Fitting a Minibinder to a Trigger Factor C-Terminal Domain

A binding site that mixes hydrocarbon with charge poses a chemical problem. Covering a nonpolar side chain releases water and is usually favorable, whereas covering a charged one is costly unless a polar partner replaces that water. The target here, a trigger factor C-terminal domain-containing protein from Erysipelotrichales, presents such a mixture on a largely helical surface. The binder is a helical protein of 93 residues.

Target sequence: MKNSNDLSYEILLSINNKLINESKIFHKVKNDEIFTSNDVAQYALSQVQTKKDELELYKVLKKDYIDNDYMPDVKKIQTFNNLIEGAQLNIDFYTLMAQEFSKKD

Starting binder sequence: MSAIEYLMKQAKESEPDQEKQREFFEDIIEVFRNPSKKNVESILDGLESYASADVVRSGLLLLLFYLKMNGDDDDEEAIEKLEEILEELDEEE

All structures here are computed, so every effect on binding is a prediction rather than a measurement. Each candidate is made from the reference, the best design so far, and compared with it. Substitutions always belong to the binder, and the starting design is the first reference.

The first candidate is R57F, and its predicted binding is about the same as that of the reference. In the binder's fourth helix, R57 forms a salt bridge with target E22. Phenylalanine gives up the charge pair but lies against target E22 and F26, while binder L61 loses its contact with target E22. The new packing may roughly repay the loss. The reference keeps arginine.

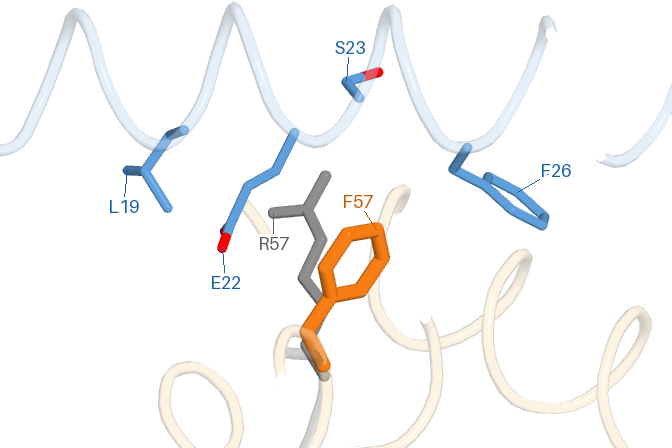
R57F beside target E22 and F26, with the old side chain in gray, the new one in orange and target residues in blue. Only one of the repeated predictions is pictured each time, with dashes for its possible hydrogen bonds; a bond that most other predictions lack is treated as absent in the text.

With M8V and D90Q together, predicted binding weakens, and the complex cannot be modeled with confidence. Binder M8, in the first helix, rests on target L61 and F80, while D90, in the fifth, only grazes target S23 and H27. A short, branched valine might fail to reach the methionine's partners, but the two effects cannot be separated. Neither substitution is kept.

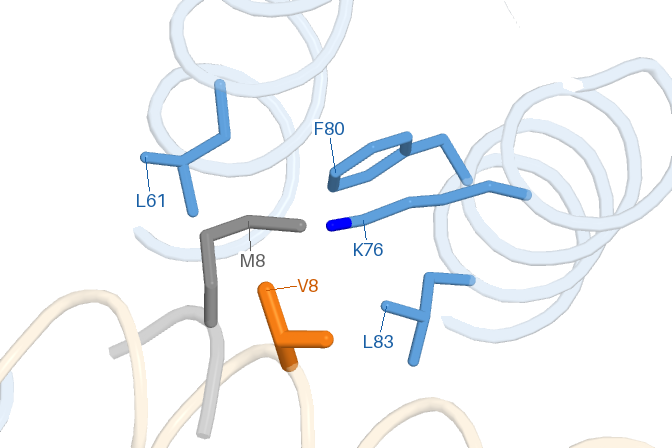
M8V among target L61, K76, F80 and L83.

Setting R22Y against the reference, the predicted advantage goes to the reference. Binder R22 lies in the second helix and leans on target L89. Arginine has a flexible stem that can cover a leucine while its charge stays in water, which a rigid tyrosine ring may be unable to imitate. No reliable pose emerges to test this idea, and arginine stays.

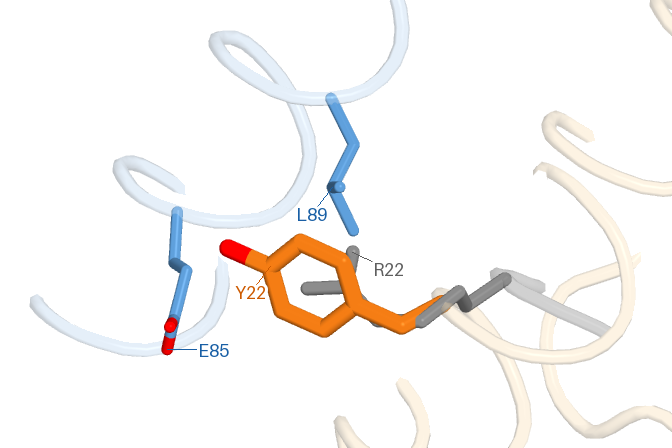
R22Y near target E85 and L89.

The I29L variant is predicted to underperform the reference. Binder I29, farther along the second helix, fits against target F93 and L96. Leucine has the same composition but branches one carbon farther from the backbone, so shape may matter here. The variant's placement on the target is too uncertain to show a cause, and it is set aside.

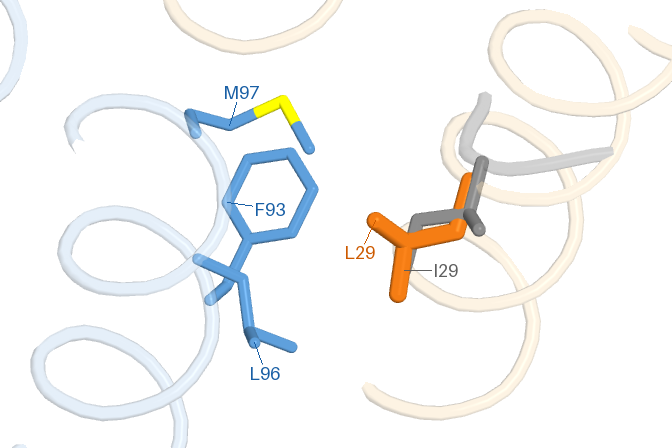
I29L facing target F93, L96 and M97.

For S58M combined with K68M, the prediction is likely worse binding. Both positions are in the fourth helix. Binder S58 hydrogen bonds with target K18, E22 and Y94, while K68 bonds to the backbone of target V29 and pairs with target D32. Methionine can reproduce neither the hydroxyl nor the charge. That is a plausible cost, but no dependable complex is obtained and neither substitution can be singled out. Both are dropped.

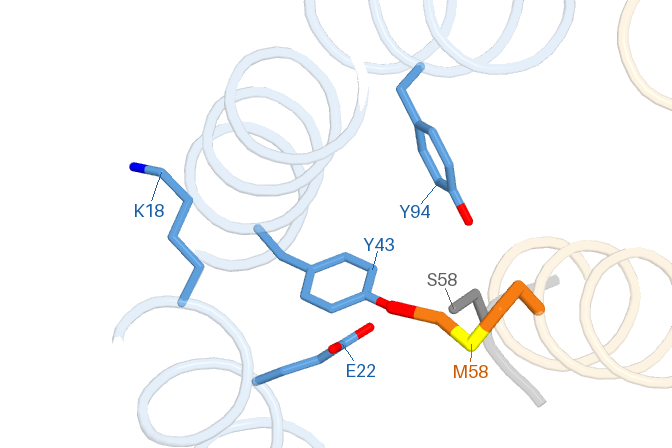
S58M surrounded by target K18, E22, Y43 and Y94.

When L62R is evaluated, the computed verdict on binding is unfavorable. Binder L62 projects from the fourth helix into a cluster of target Y43, F93, Y94 and M97. Arginine would bring a long, charged side chain into this largely nonpolar pocket, probably at a high cost in lost hydration. Its actual position remains unresolved because the modeled pose is unreliable. Leucine is retained.

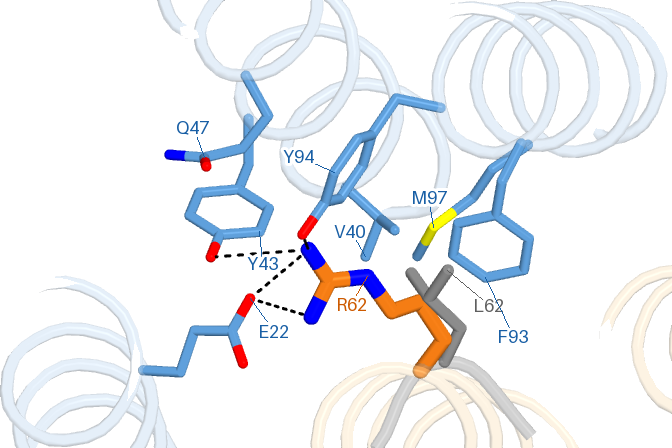
L62R amid target Y43, F93, Y94, M97 and their neighbors.

Next come F25Q and M69L together, and relative to the reference, predicted binding improves. In the second helix, binder F25 covers target L89, N90 and F93. Glutamine stays against F93 and hydrogen bonds to N90, giving that amide a polar partner. In the fourth helix, binder M69 touches only target F101, whereas leucine also reaches target F35, T36 and S37. Elsewhere, binder D54 gains a salt bridge with target K51. Either substitution could account for the gain, and both enter the new reference.

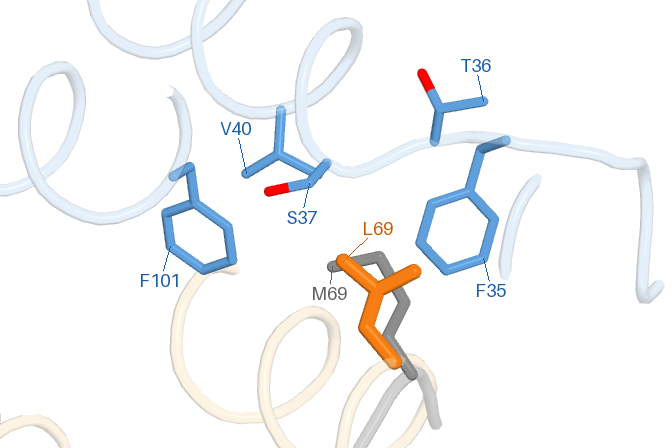
M69L beside target F35, T36, S37 and F101.

With F65Y, predicted binding holds steady. Binder F65, in the fourth helix, sits among target I25, V29, F35, V40, Y43 and F101. Tyrosine preserves these contacts except the one with Y43, and its hydroxyl finds no evident hydrogen bond. The shared aromatic ring presumably does most of the work, and the reference keeps phenylalanine.

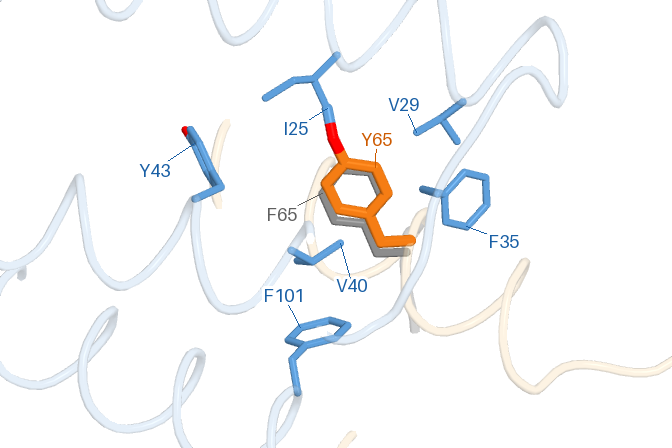
F65Y among target I25, V29, F35, V40, Y43 and F101.

Between I4E and the reference, the predicted advantage goes to the variant. Near the start of the first helix, binder I4 rests on target L61, whereas glutamate forms a salt bridge with target K76. A charge may suit this position because it can meet a lysine while remaining partly hydrated. The contacts explain the result only in part, since binder D54 loses its link to target K51, and binder R57 and S58 lose theirs to target E22. I4E is carried forward.

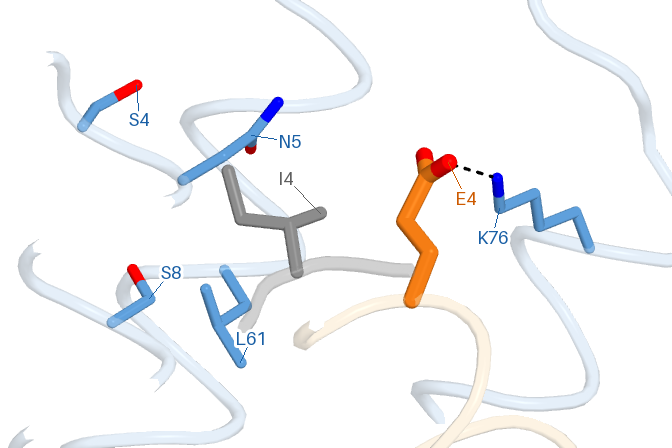
I4E near target S4, L61 and K76.

The I28F variant is expected to bind less well than the reference. Binder I28, in the second helix, touches target F93, and phenylalanine extends this contact to target M97. Other contacts appear in the fourth helix, but binder F65 loses its hold on target F35. The larger ring may shift the neighboring packing, although the contacts give no clear cause. A longer reach does not guarantee a better fit, and isoleucine stays.

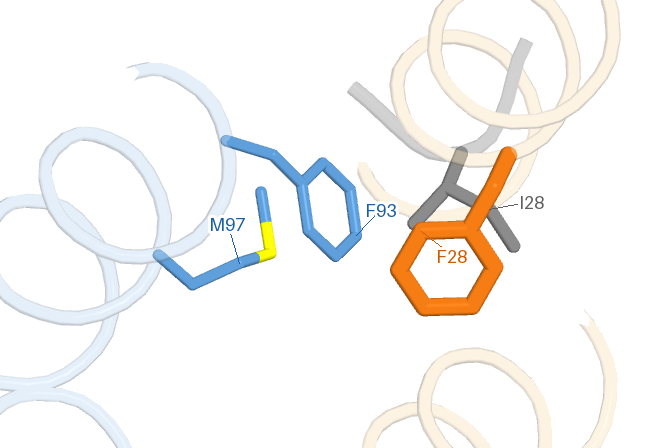
I28F against target F93 and M97.

For S2V, the prediction is likely no change in binding. Binder S2, in the loop before the first helix, has no lasting contact with the target. Valine reaches target L12, and the salt bridge from binder R57 to target E22 returns. A small contact from a probably mobile chain end may be worth little. The reference is unchanged.

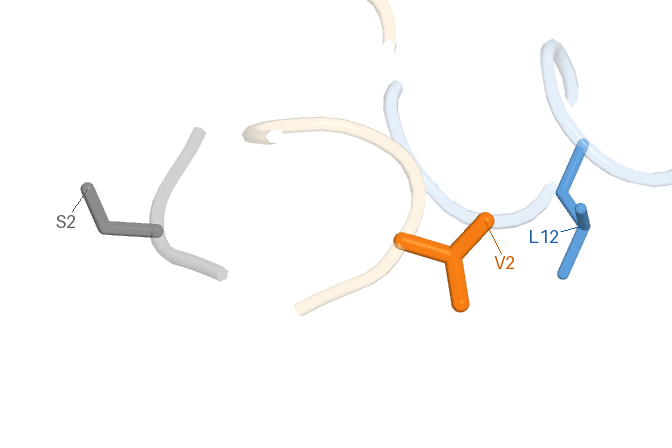
S2V beside target L12, with the old binder laid onto the new pose.

On evaluation, L62V is judged unfavorable for predicted binding. Valine keeps the leucine's contacts with target F93 and M97 but loses target Y43 and Y94, and binder F32 also parts from target M97. New polar contacts from binder D54 and S58 apparently do not compensate. Taken with L62R, this suggests that the pocket needs a side chain that is both nonpolar and long enough to fill it. Leucine remains.

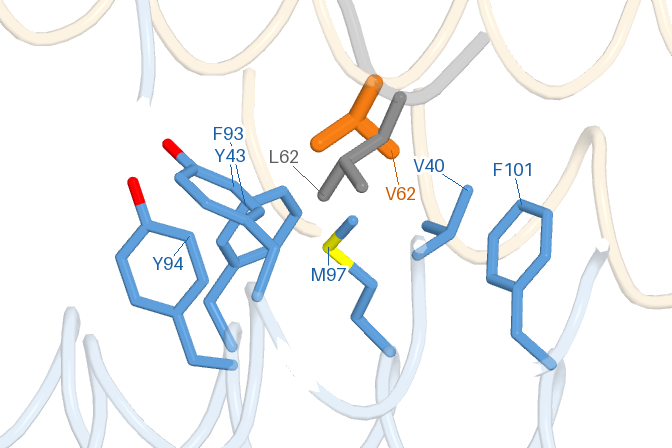
L62V within the pocket lined by target Y43, F93, Y94 and M97.

The next candidate is E15K, and relative to the reference, predicted binding deteriorates. Binder E15, in the loop between the first two helices, only brushes target N82, and lysine makes no persistent contact. So small a difference does not explain the outcome, though reversing the charge might affect the loop or longer-range electrostatics. Glutamate is kept.

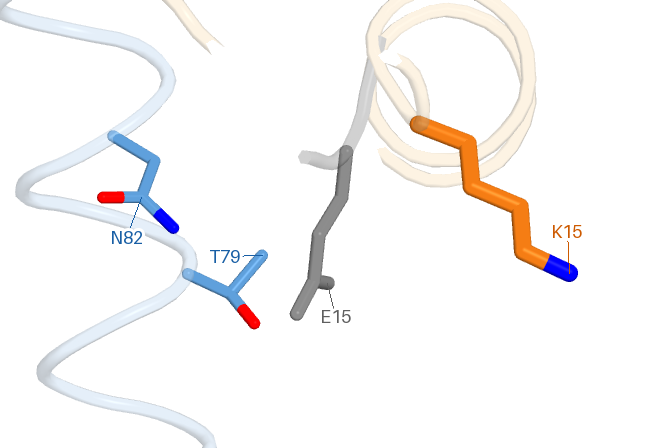
E15K near target T79 and N82.

With E83I, predicted binding improves. Binder E83, in the fifth helix, has no stable partner on the target. Isoleucine settles against target F26 and K30, where a ring and the hydrocarbon stem of a lysine both offer nonpolar surface. Binder R57 also regains its salt bridge with target E22, although binder F65 loses contact with target F35. The added nonpolar cover is the likely benefit, and E83I joins the reference.

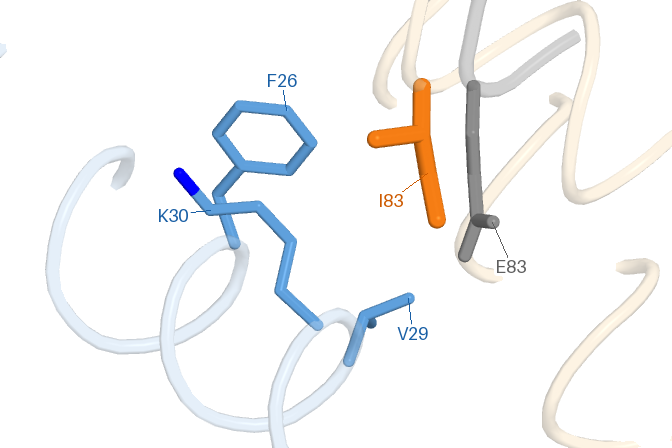
E83I beside target F26, V29 and K30.

In the comparison of Q18P with the reference, the variant has the predicted advantage. Early in the second helix, binder Q18 hydrogen bonds to the backbone of target N82 and touches target N82, E85 and L89. Proline keeps only the packing against N82 and E85. However, binder P16 now meets target N82 and forms a backbone hydrogen bond to it, and binder Q21 closes against target G86. Proline is often well tolerated in a helix's first turn, and here it may hold the preceding loop in a useful shape. Q18P is adopted.

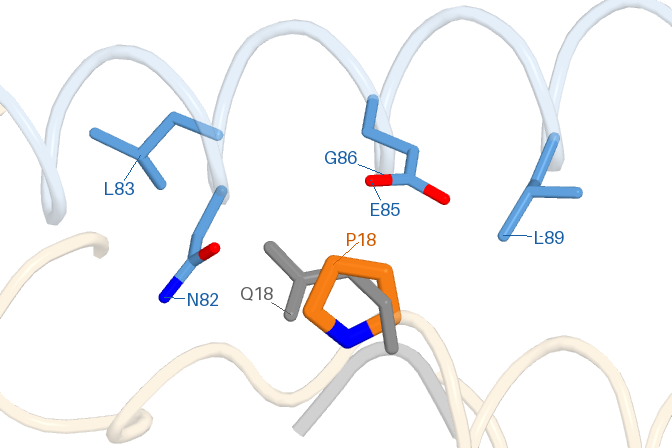
Q18P alongside target N82, E85, G86 and L89.

The variant carrying A3K and F65L is predicted to fall short of the reference. In the first helix, binder A3 nestles against target S8, Y9 and L12, whereas lysine only skims Y9 and L12. Nearby, binder E4 and M8 lose contacts as well. At binder position 65, leucine retains target I25, F35 and V40 but gives up F26, V29 and F101. The tolerance of tyrosine there is consistent with a preference for a ring, but either substitution could cause this decline. Neither is kept.

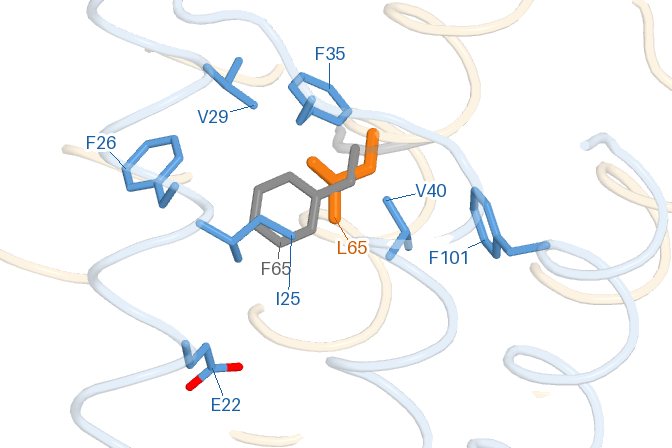
F65L among target I25, F26, V29, F35, V40 and F101.

For R57M, the forecast is likely worse binding. Binder R57 pairs with target E22 while lying close to the like charge of target K18. Methionine removes that possible repulsion but makes no steady contact of its own, and a new salt bridge from binder D54 to target K51 seems not to make up the difference. Phenylalanine, tried in an earlier reference, replaced the salt bridge with packing. Methionine apparently supplies neither, so arginine stays.

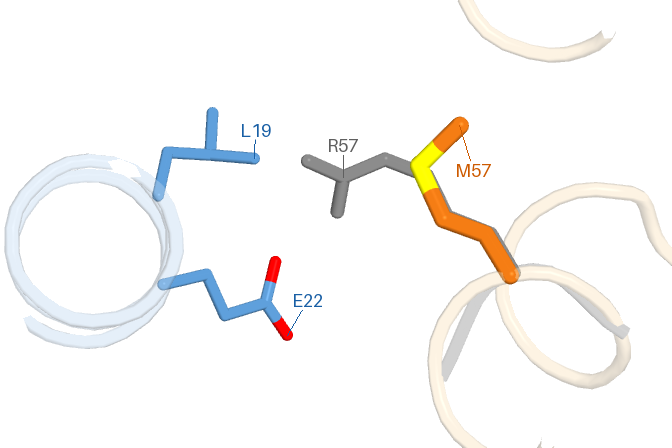
R57M near target L19 and E22.

The best design overall is the reference established by Q18P. It carries I4E, Q18P, F25Q, M69L and E83I, has a confidently modeled interface, and is predicted to bind far better than the starting design.

Final binder sequence: MSAEEYLMKQAKESEPDPEKQREFQEDIIEVFRNPSKKNVESILDGLESYASADVVRSGLLLLLFYLKLNGDDDDEEAIEKLIEILEELDEEE

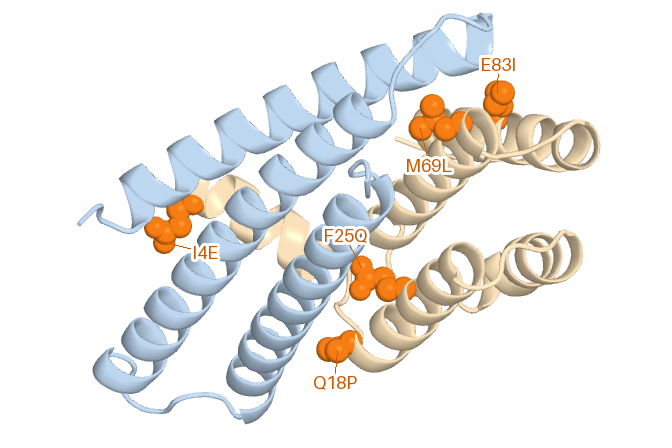
The whole final complex, with the target in pale blue, the binder in pale orange and the side chains that differ from the start as orange spheres.

The predictions favor a closely fitted nonpolar center. Binder position 62 suits leucine against target Y43, F93, Y94 and M97, and position 65 accepts phenylalanine or tyrosine against target I25, V29 and V40. Isoleucines at binder positions 28 and 29 suit target F93, and another at 83 extends the cover to target F26 and K30. Binder Q25 at target N90 and L69 near target F35 are favored as a pair.

Around this center, the predictions favor proline at binder position 18, beside target N82, and glutamate at position 4, which in the final model bonds to target S4 rather than K76. Binder position 57 does best with arginine for target E22, or perhaps a ring that reaches target F26. Binder A3, M8, S58 and K68 are prudently left alone, though they were changed only in pairs. The substitutions to avoid are those that charge or shrink binder position 62, enlarge 28, alter the branching at 29, put tyrosine at 22, reverse the charge at 15, or remove the salt bridge at 57 without supplying a contact in its place.